Biochemist: One leucine near the target's C-terminus touches all three CDRs of our starting nanobody. The target is an Aspergillus bis(5'-adenosyl)-triphosphatase.

Its sequence: MSAAVKGAQIYFGPFLVTSQVFHITPLSFALVNLKPILPGHVLVSPRRRVPRVADLTAAETADLFLTVQRVGRMVERVYGASSLNIAVQDGPEAGQSVAHVHTHIIPRKRADLDLSLIPL

The starting nanobody, numbered sequentially: QVQLQESGGGLVQAGGSLRLSCAASGTSISNDVMGWYRQAPGKEREFVAAINSGGSTRYADSVKGRFTISRDNAKNTVYLQMNSLKPEDTAVYYCAVLRLDLTGELRPAYWGQGTQVTVSS

Modelled complex:
């Protein structure tokens, strides 16, 4: 790794996540999820630590969703998926656990749901 | 929008059998995880059985070995065969479509109207 790569630190909320990042744009990044719901569950976030979608600039909003589109195509192809869930939990009452905008991308295909996921 | 209608409930003697049906309309359920839940008087609704689109099944411990969930995708219908019935199986039985949520859990998203099962001693 070059010194420039080691010095390029990326944070998701308070967490250093540089080692999880697999794609970077001018205003956004994509990272692997350490606790994926299904194989290929990734996140796309703005590079600026901004907690709410409403606080994104227009440029950040555009870059974020273009990144979502690009990453979504790649994840769908790599995981052999036929569909994607794309979702944002915007604020703590909606289930946002890290106060930094992030879009979930979850690849989906037929019969991909294990019954152990049913809470008892 | 899927609509679920249960049938086949009724009054039965302990040790008897019933077969519940859940007919779906409005859309195909062939790719869905389907479940049966039940609610006894004064109790919370509890999981009974589920079947995924590939035919794998899961049962609550209290019914394992006595109840069998199955599906007929051509009829857009799910079944619950209930054998060796006990008075404690008395409840309203509900069919449900389960969906994955962002917490990673399969949870009921659509419910049927329910069908009463009463097991007398």
């Amino acid at each position: 790794m070059s010194a420039a790569v080691k010095g390029a630190q990326i944070y998701f909320g308070p967490f250093l996540v540089t080692s999880q990042v697999f794609h970077i744009t001018p205003l956004s990044f994509a990272l692997v999820n350490l606790k994926p719901i299904l194989p290929g569950h990734v996140l796309v976030s703005p590079r600026r630590r901004v907690p709410r979608v409403a606080d994104l600039t227009a440029a950040e909003t555009a870059d974020l969703f273009l990144t979502v589109q690009r990453v979504g195509r790649m994840v769908e192809r790599v995981y052999g998926a036929s569909s994607l869930n794309i979702a944002v939990q915007d604020g703590p009452e909606a289930g946002q656990s890290v106060a930094h905008v992030h879009t979930h991308i979850i690849p989906r295909k037929r019969a991909d749901l294990d019954l152990s996921l049913i809470p008892l | 929008q899927v609509q679920l209608q249960e049938s086949g409930g009724g009054l039965v003697q302990a040790g008897g059998s019933l077969r519940l049906s859940c007919a779906a309309s409005g859309t195909s359920i062939s790719n869905d995880v389907m479940g049966w839940y039940r609610q006894a008087p004064g109790k919370e609704r509890e999981f009974v059985a589920a079947i995924n689109s590939g035919g794998s099944t899961r049962y609550a411990d209290s019914v394992k070995g006595r109840f069998t969930i199955s599906r007929d995708n051509a009829k857009n219908t799910v079944y619950l065969q209930m054998n060796s019935l006990k008075p404690e199986d008395t409840a309203v039985y509900y069919c449900a479509v389960l969906r994955l949520d962002l917490t990673g859990e399969l949870r009921p998203a659509y419910w049927g109207q329910g069908t009463q099962v009463t097991v007398s001693s």

Structural biologist: That is Leu115, in a short helix within a hydrophobic stretch running from Leu113 to Leu120. Every structure and outcome we discuss is a model's prediction, plausible but unmeasured.

Biochemist: What happens when the binder's Ser53, in CDR2, goes to Lys?

Structural biologist: Predicted affinity decreases. Serine only grazes the target's Ala111, while lysine brings a positive charge near its Arg110, so repulsion is the likely cause.

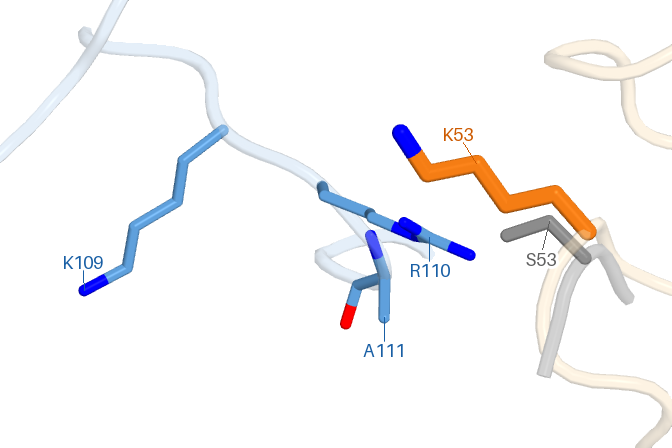
Ser53 to Lys beside target Lys109, Arg110 and Ala111, with the old side chain gray, the new one orange and the target blue. These views use one predicted model apiece and draw its polar contacts as dashes; the text follows the consensus of the predictions, so the two can differ.

Biochemist: And Leu106 to Ile, in CDR3?

Structural biologist: Predicted affinity increases, making this the current lead. Isoleucine gives up target Leu115 but keeps Leu113, Leu117 and Ile118, along with the backbone hydrogen bond to Leu117. The binder's Asn31 also gains a hydrogen bond to target Arg110. That bond may help, or beta branching may steady the loop.

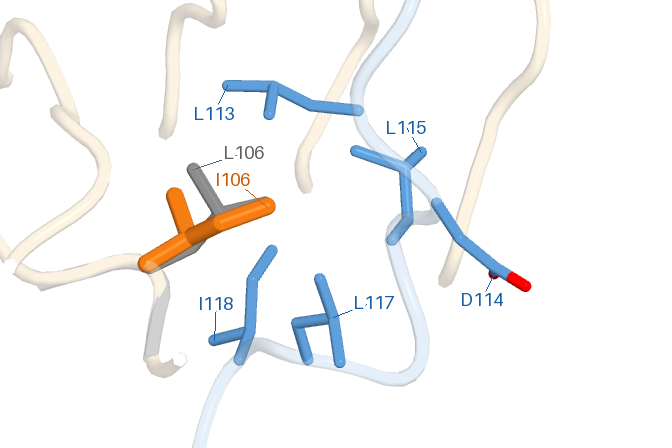
Leu106 to Ile among target Leu113, Leu115, Leu117 and Ile118.

Biochemist: What about Ser30 to Glu, in CDR1?

Structural biologist: Predicted affinity holds level, so serine stays. It merely brushes target Arg110, and glutamate finds no lasting partner despite its complementary charge.

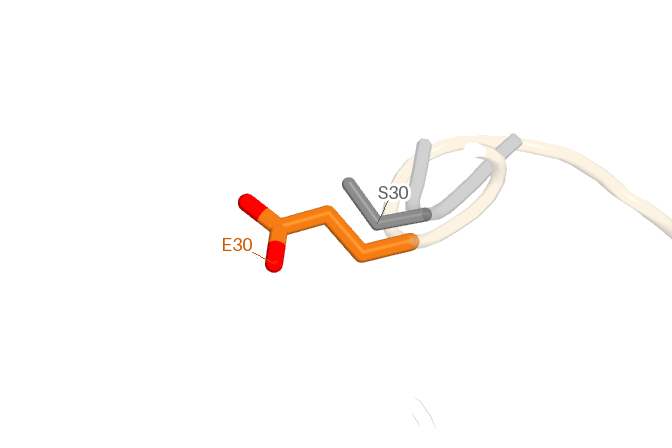
Ser30 to Glu, with no target residue near enough to draw.

Biochemist: The next step pairs Gly54 to Phe in CDR2 with Leu102 to Thr in CDR3.

Structural biologist: Predicted affinity decreases sharply, and the binder cannot be placed reliably. In the current lead, Gly54 skims target Ala111 and Leu102 rests against Gln89 and His104. A bulky ring might crowd the first spot, or threonine might underfill the second, but we cannot separate the two.

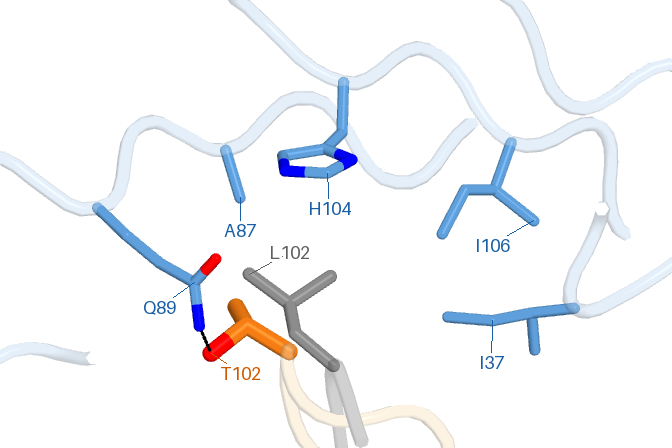
Leu102 to Thr near target Ile37, Gln89 and His104.

Biochemist: How about Arg58 to Lys in CDR2, with Gly104 to Arg in CDR3?

Structural biologist: There is a large decrease in predicted affinity. Arg58 hydrogen-bonds to the target backbone at Leu115, Ser116 and Ile118, and lysine, lacking its forked tip, misses Ser116. Gly104 lightly touches target Ile37 and Leu117, whereas arginine grazes only Ile37. The binder's Leu100 also loses Leu38, and its Arg107 loses Pro119. Either change could be responsible.

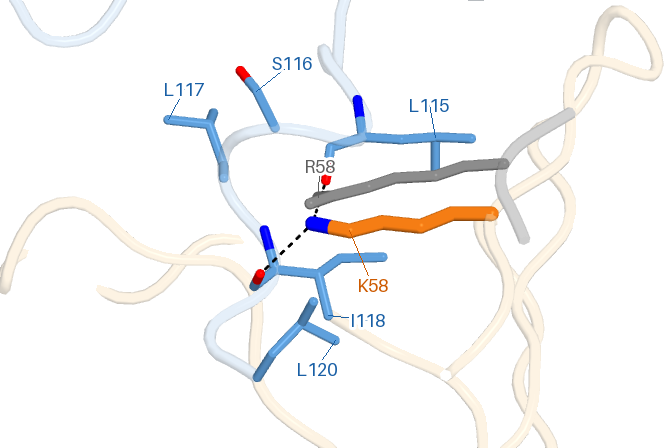
Arg58 to Lys beside target Leu115, Ser116, Ile118 and Leu120.

Biochemist: Suppose Ser30 goes to Asp.

Structural biologist: Predicted affinity is essentially unchanged, and serine is retained. A hydrogen bond to target Arg110 appears, but it comes from the residue's backbone. Neither acidic side chain seems to add anything here.

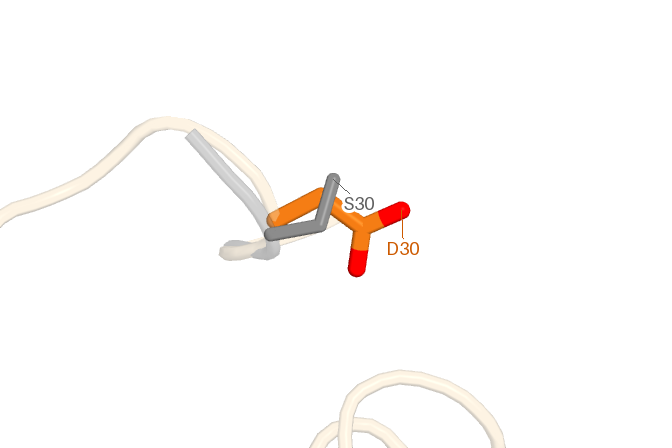
Ser30 to Asp, with no target residue drawn.

Biochemist: What does Ala50 to Tyr do, in CDR2?

Structural biologist: Predicted affinity decreases steeply, leaving no convincing binding arrangement. Alanine's methyl group already meets target Leu115, so there is probably no room for a ring.

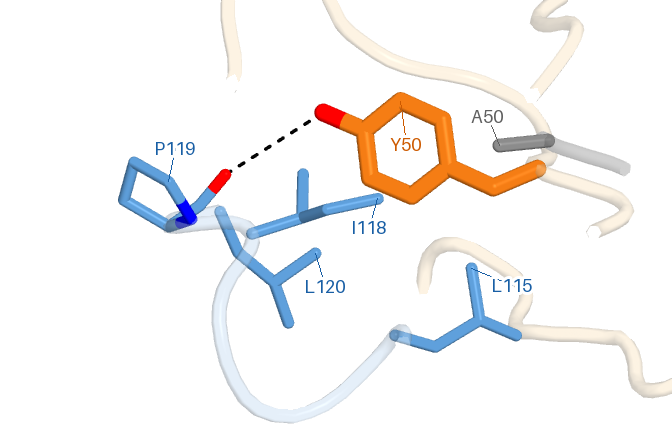
Ala50 to Tyr near target Leu115, Ile118 and Leu120.

Biochemist: And Arg107 to Lys, in CDR3?

Structural biologist: It leaves predicted affinity about where it was, so arginine stays. Both lie against target Pro119, a contact that either side chain's hydrocarbon stem could supply.

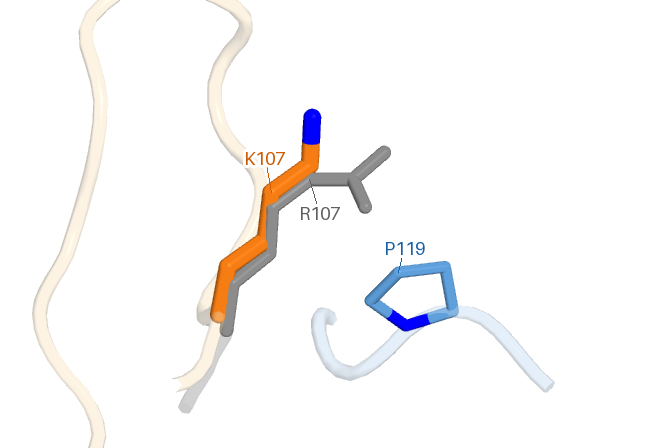
Arg107 to Lys against target Pro119.

Biochemist: Take two CDR2 changes together, Ser56 to Asn and Arg58 to Lys.

Structural biologist: The pair decreases predicted affinity. Position 56 makes only glancing contact with target Leu115 either way. Lysine still lies against Leu115 and Leu120 but again lacks the Ser116 hydrogen bond, making it the likelier cause.

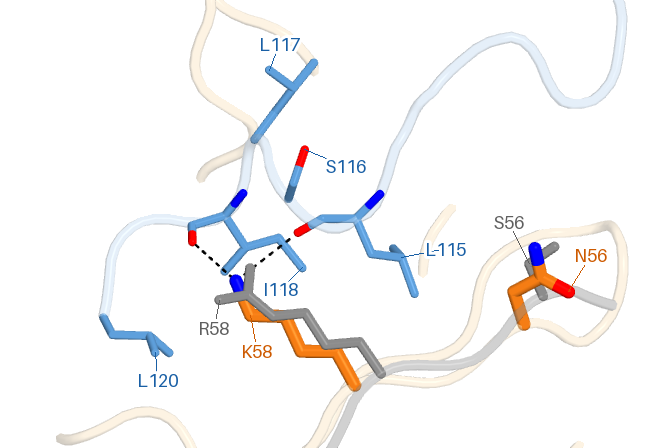
Ser56 to Asn and Arg58 to Lys near target Leu115, Ser116 and Ile118.

Biochemist: What of Val33 to Met, in CDR1?

Structural biologist: Predicted affinity decreases greatly. Methionine keeps valine's contacts with target Leu113 and Leu115 and even reaches Ile118, while the binder's Asn52 comes off Leu115. The longer chain may overfill the space, so an added contact need not mean a better fit.

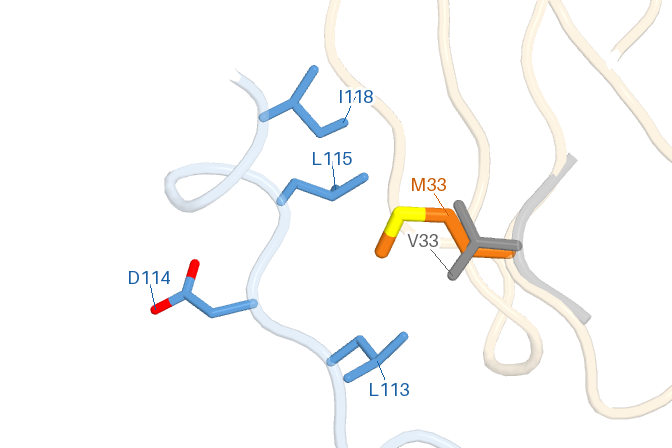
Val33 to Met beside target Leu113, Leu115 and Ile118.

Biochemist: Now combine Arg58 to Lys with Glu105 to Leu, in CDR3.

Structural biologist: This step decreases predicted affinity. Leucine sits on target Pro119 as glutamate does, but the binder's Arg107 loses that proline. Lysine misses the Ser116 bond and now Leu120 too. All three Lys58 designs fall behind, which implicates the lysine, although it never appears alone.

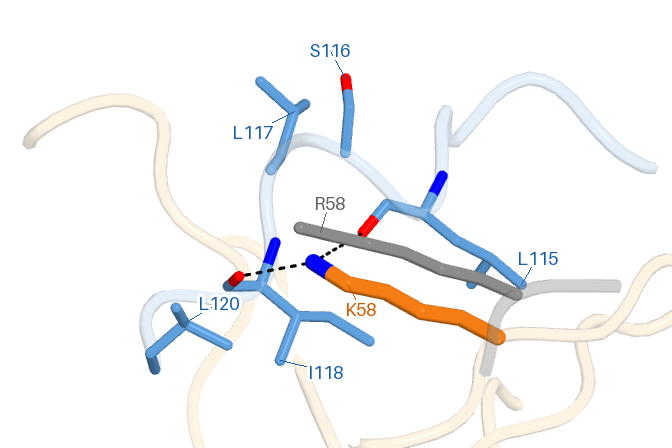
Arg58 to Lys alongside target Leu115, Ser116, Ile118 and Leu120.

Biochemist: And Gly104 to Val?

Structural biologist: A large decrease in predicted affinity follows, with no dependable position for the binder. Glycine hardly touches target Ile37 and Leu117, so its value may lie in its small size or in the backbone angles it allows. That would also fit the earlier Arg104 design.

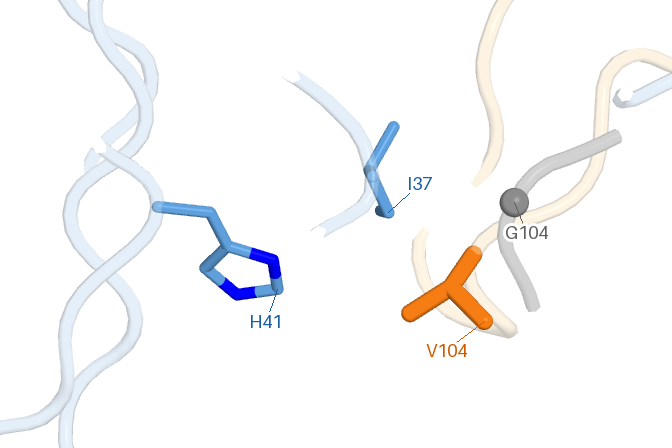
Gly104 to Val near target Ile37 and His41.

Biochemist: How does Val33 to Ile fare?

Structural biologist: Predicted affinity hardly moves, and we keep valine. Isoleucine covers the same Leu113 and Leu115 on the target, and the binder's Arg58 gains packing against Ser116. Asn52 leaves Leu115 here too, so that loss alone cannot explain methionine's result. A compact, beta-branched shape seems to be what matters.

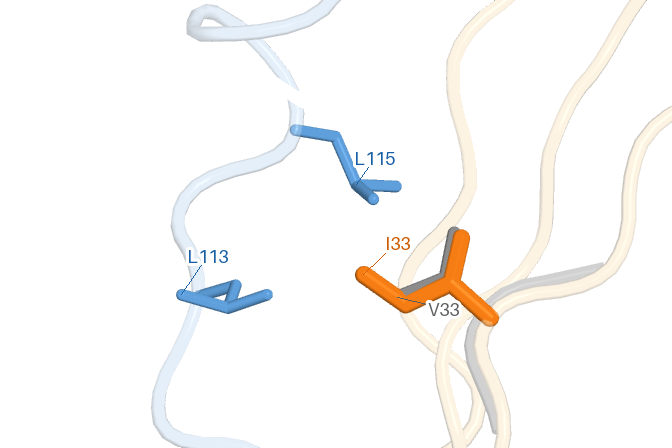
Val33 to Ile against target Leu113 and Leu115.

Biochemist: What if Ala50 goes to Ser?

Structural biologist: Predicted affinity decreases. Where alanine nestles against target Leu115, serine only brushes it and Ile118. A hydroxyl is probably unwelcome among these hydrocarbons, so with the tyrosine result, this suggests a position that needs to be small and nonpolar.

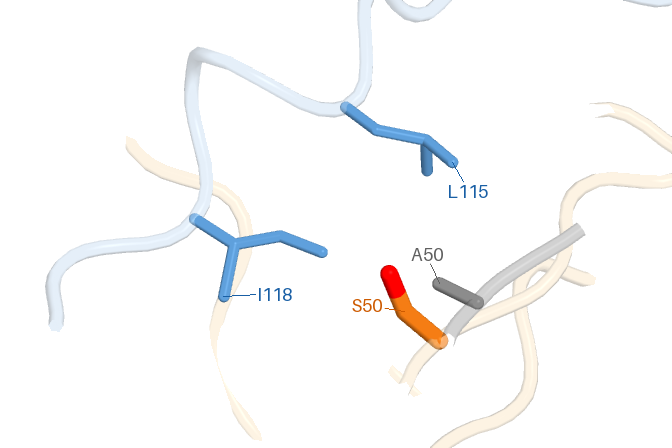
Ala50 to Ser near target Leu115 and Ile118.

Biochemist: Consider Asp101 to Thr with Thr103 to Ser, both in CDR3.

Structural biologist: Together they increase predicted affinity, and this becomes the current lead. Position 101 grazes target Ile37 before and after, while 103 goes from no consistent contact to a faint one with Ile37. Those contacts do not explain the gain. Removing a charge beside a hydrophobic patch might help, but neither change can be credited alone.

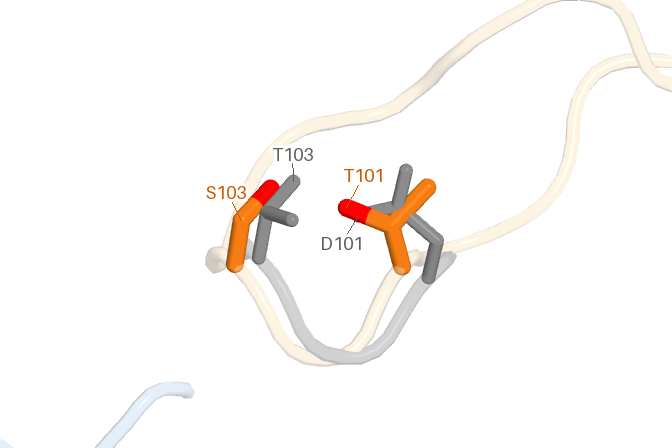
Asp101 to Thr and Thr103 to Ser, with no target residue close enough to show.

Biochemist: And Leu100 to Val, in the same loop?

Structural biologist: That decreases predicted affinity. Leucine spans target Ile37, Leu38 and Leu113, whereas valine loses Leu38, presumably because it is one carbon shorter.

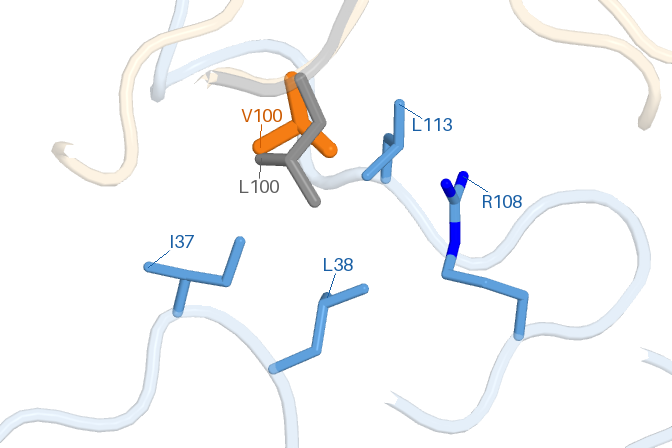
Leu100 to Val among target Ile37, Leu38 and Leu113.

Biochemist: Which design comes out best overall?

Structural biologist: The one carrying Leu106 to Ile, Asp101 to Thr and Thr103 to Ser. Its predicted affinity increases over the start, though the modelled interface is only moderately certain.

Its sequence: QVQLQESGGGLVQAGGSLRLSCAASGTSISNDVMGWYRQAPGKEREFVAAINSGGSTRYADSVKGRFTISRDNAKNTVYLQMNSLKPEDTAVYYCAVLRLTLSGEIRPAYWGQGTQVTVSS

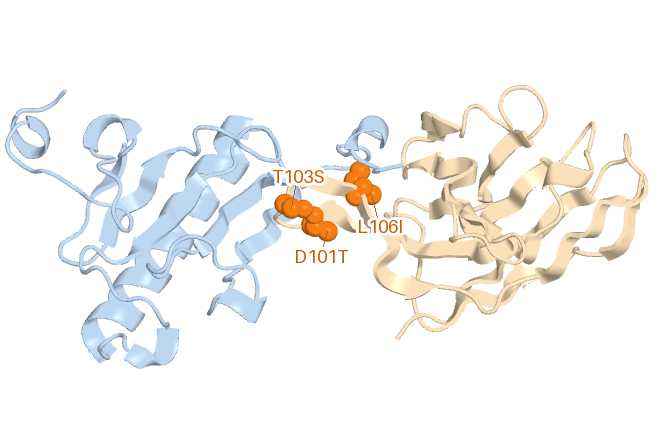
The final complex, with the target pale blue, the binder pale orange and the side chains that differ from the start as orange spheres.

Biochemist: So what does this target want from a binder?

Structural biologist: The predictions favor well-fitted hydrophobic side chains against its Leu113 to Leu120 stretch and the nearby Ile37 and Leu38. On the binder, that means valine or isoleucine at 33, alanine at 50, leucine at 100 and isoleucine at 106. Phe47 and Leu98 also cover target Ile118, and Leu102 meets Gln89 and His104, though none is varied alone.

Among polar contacts, they favor arginine at binder position 58, bonding to the target's backbone, while Asn31, Asn52 and Ser53 hydrogen-bond along the target's Arg110 to Leu113 loop. In CDR3, they prefer glycine at 104 and the Thr101 and Ser103 pair, with some freedom at 107, as at 30 in CDR1. They argue against positive charge at 53, bulk or polarity at 50, a long chain at 33, a shorter one at 100 and, probably, lysine at 58.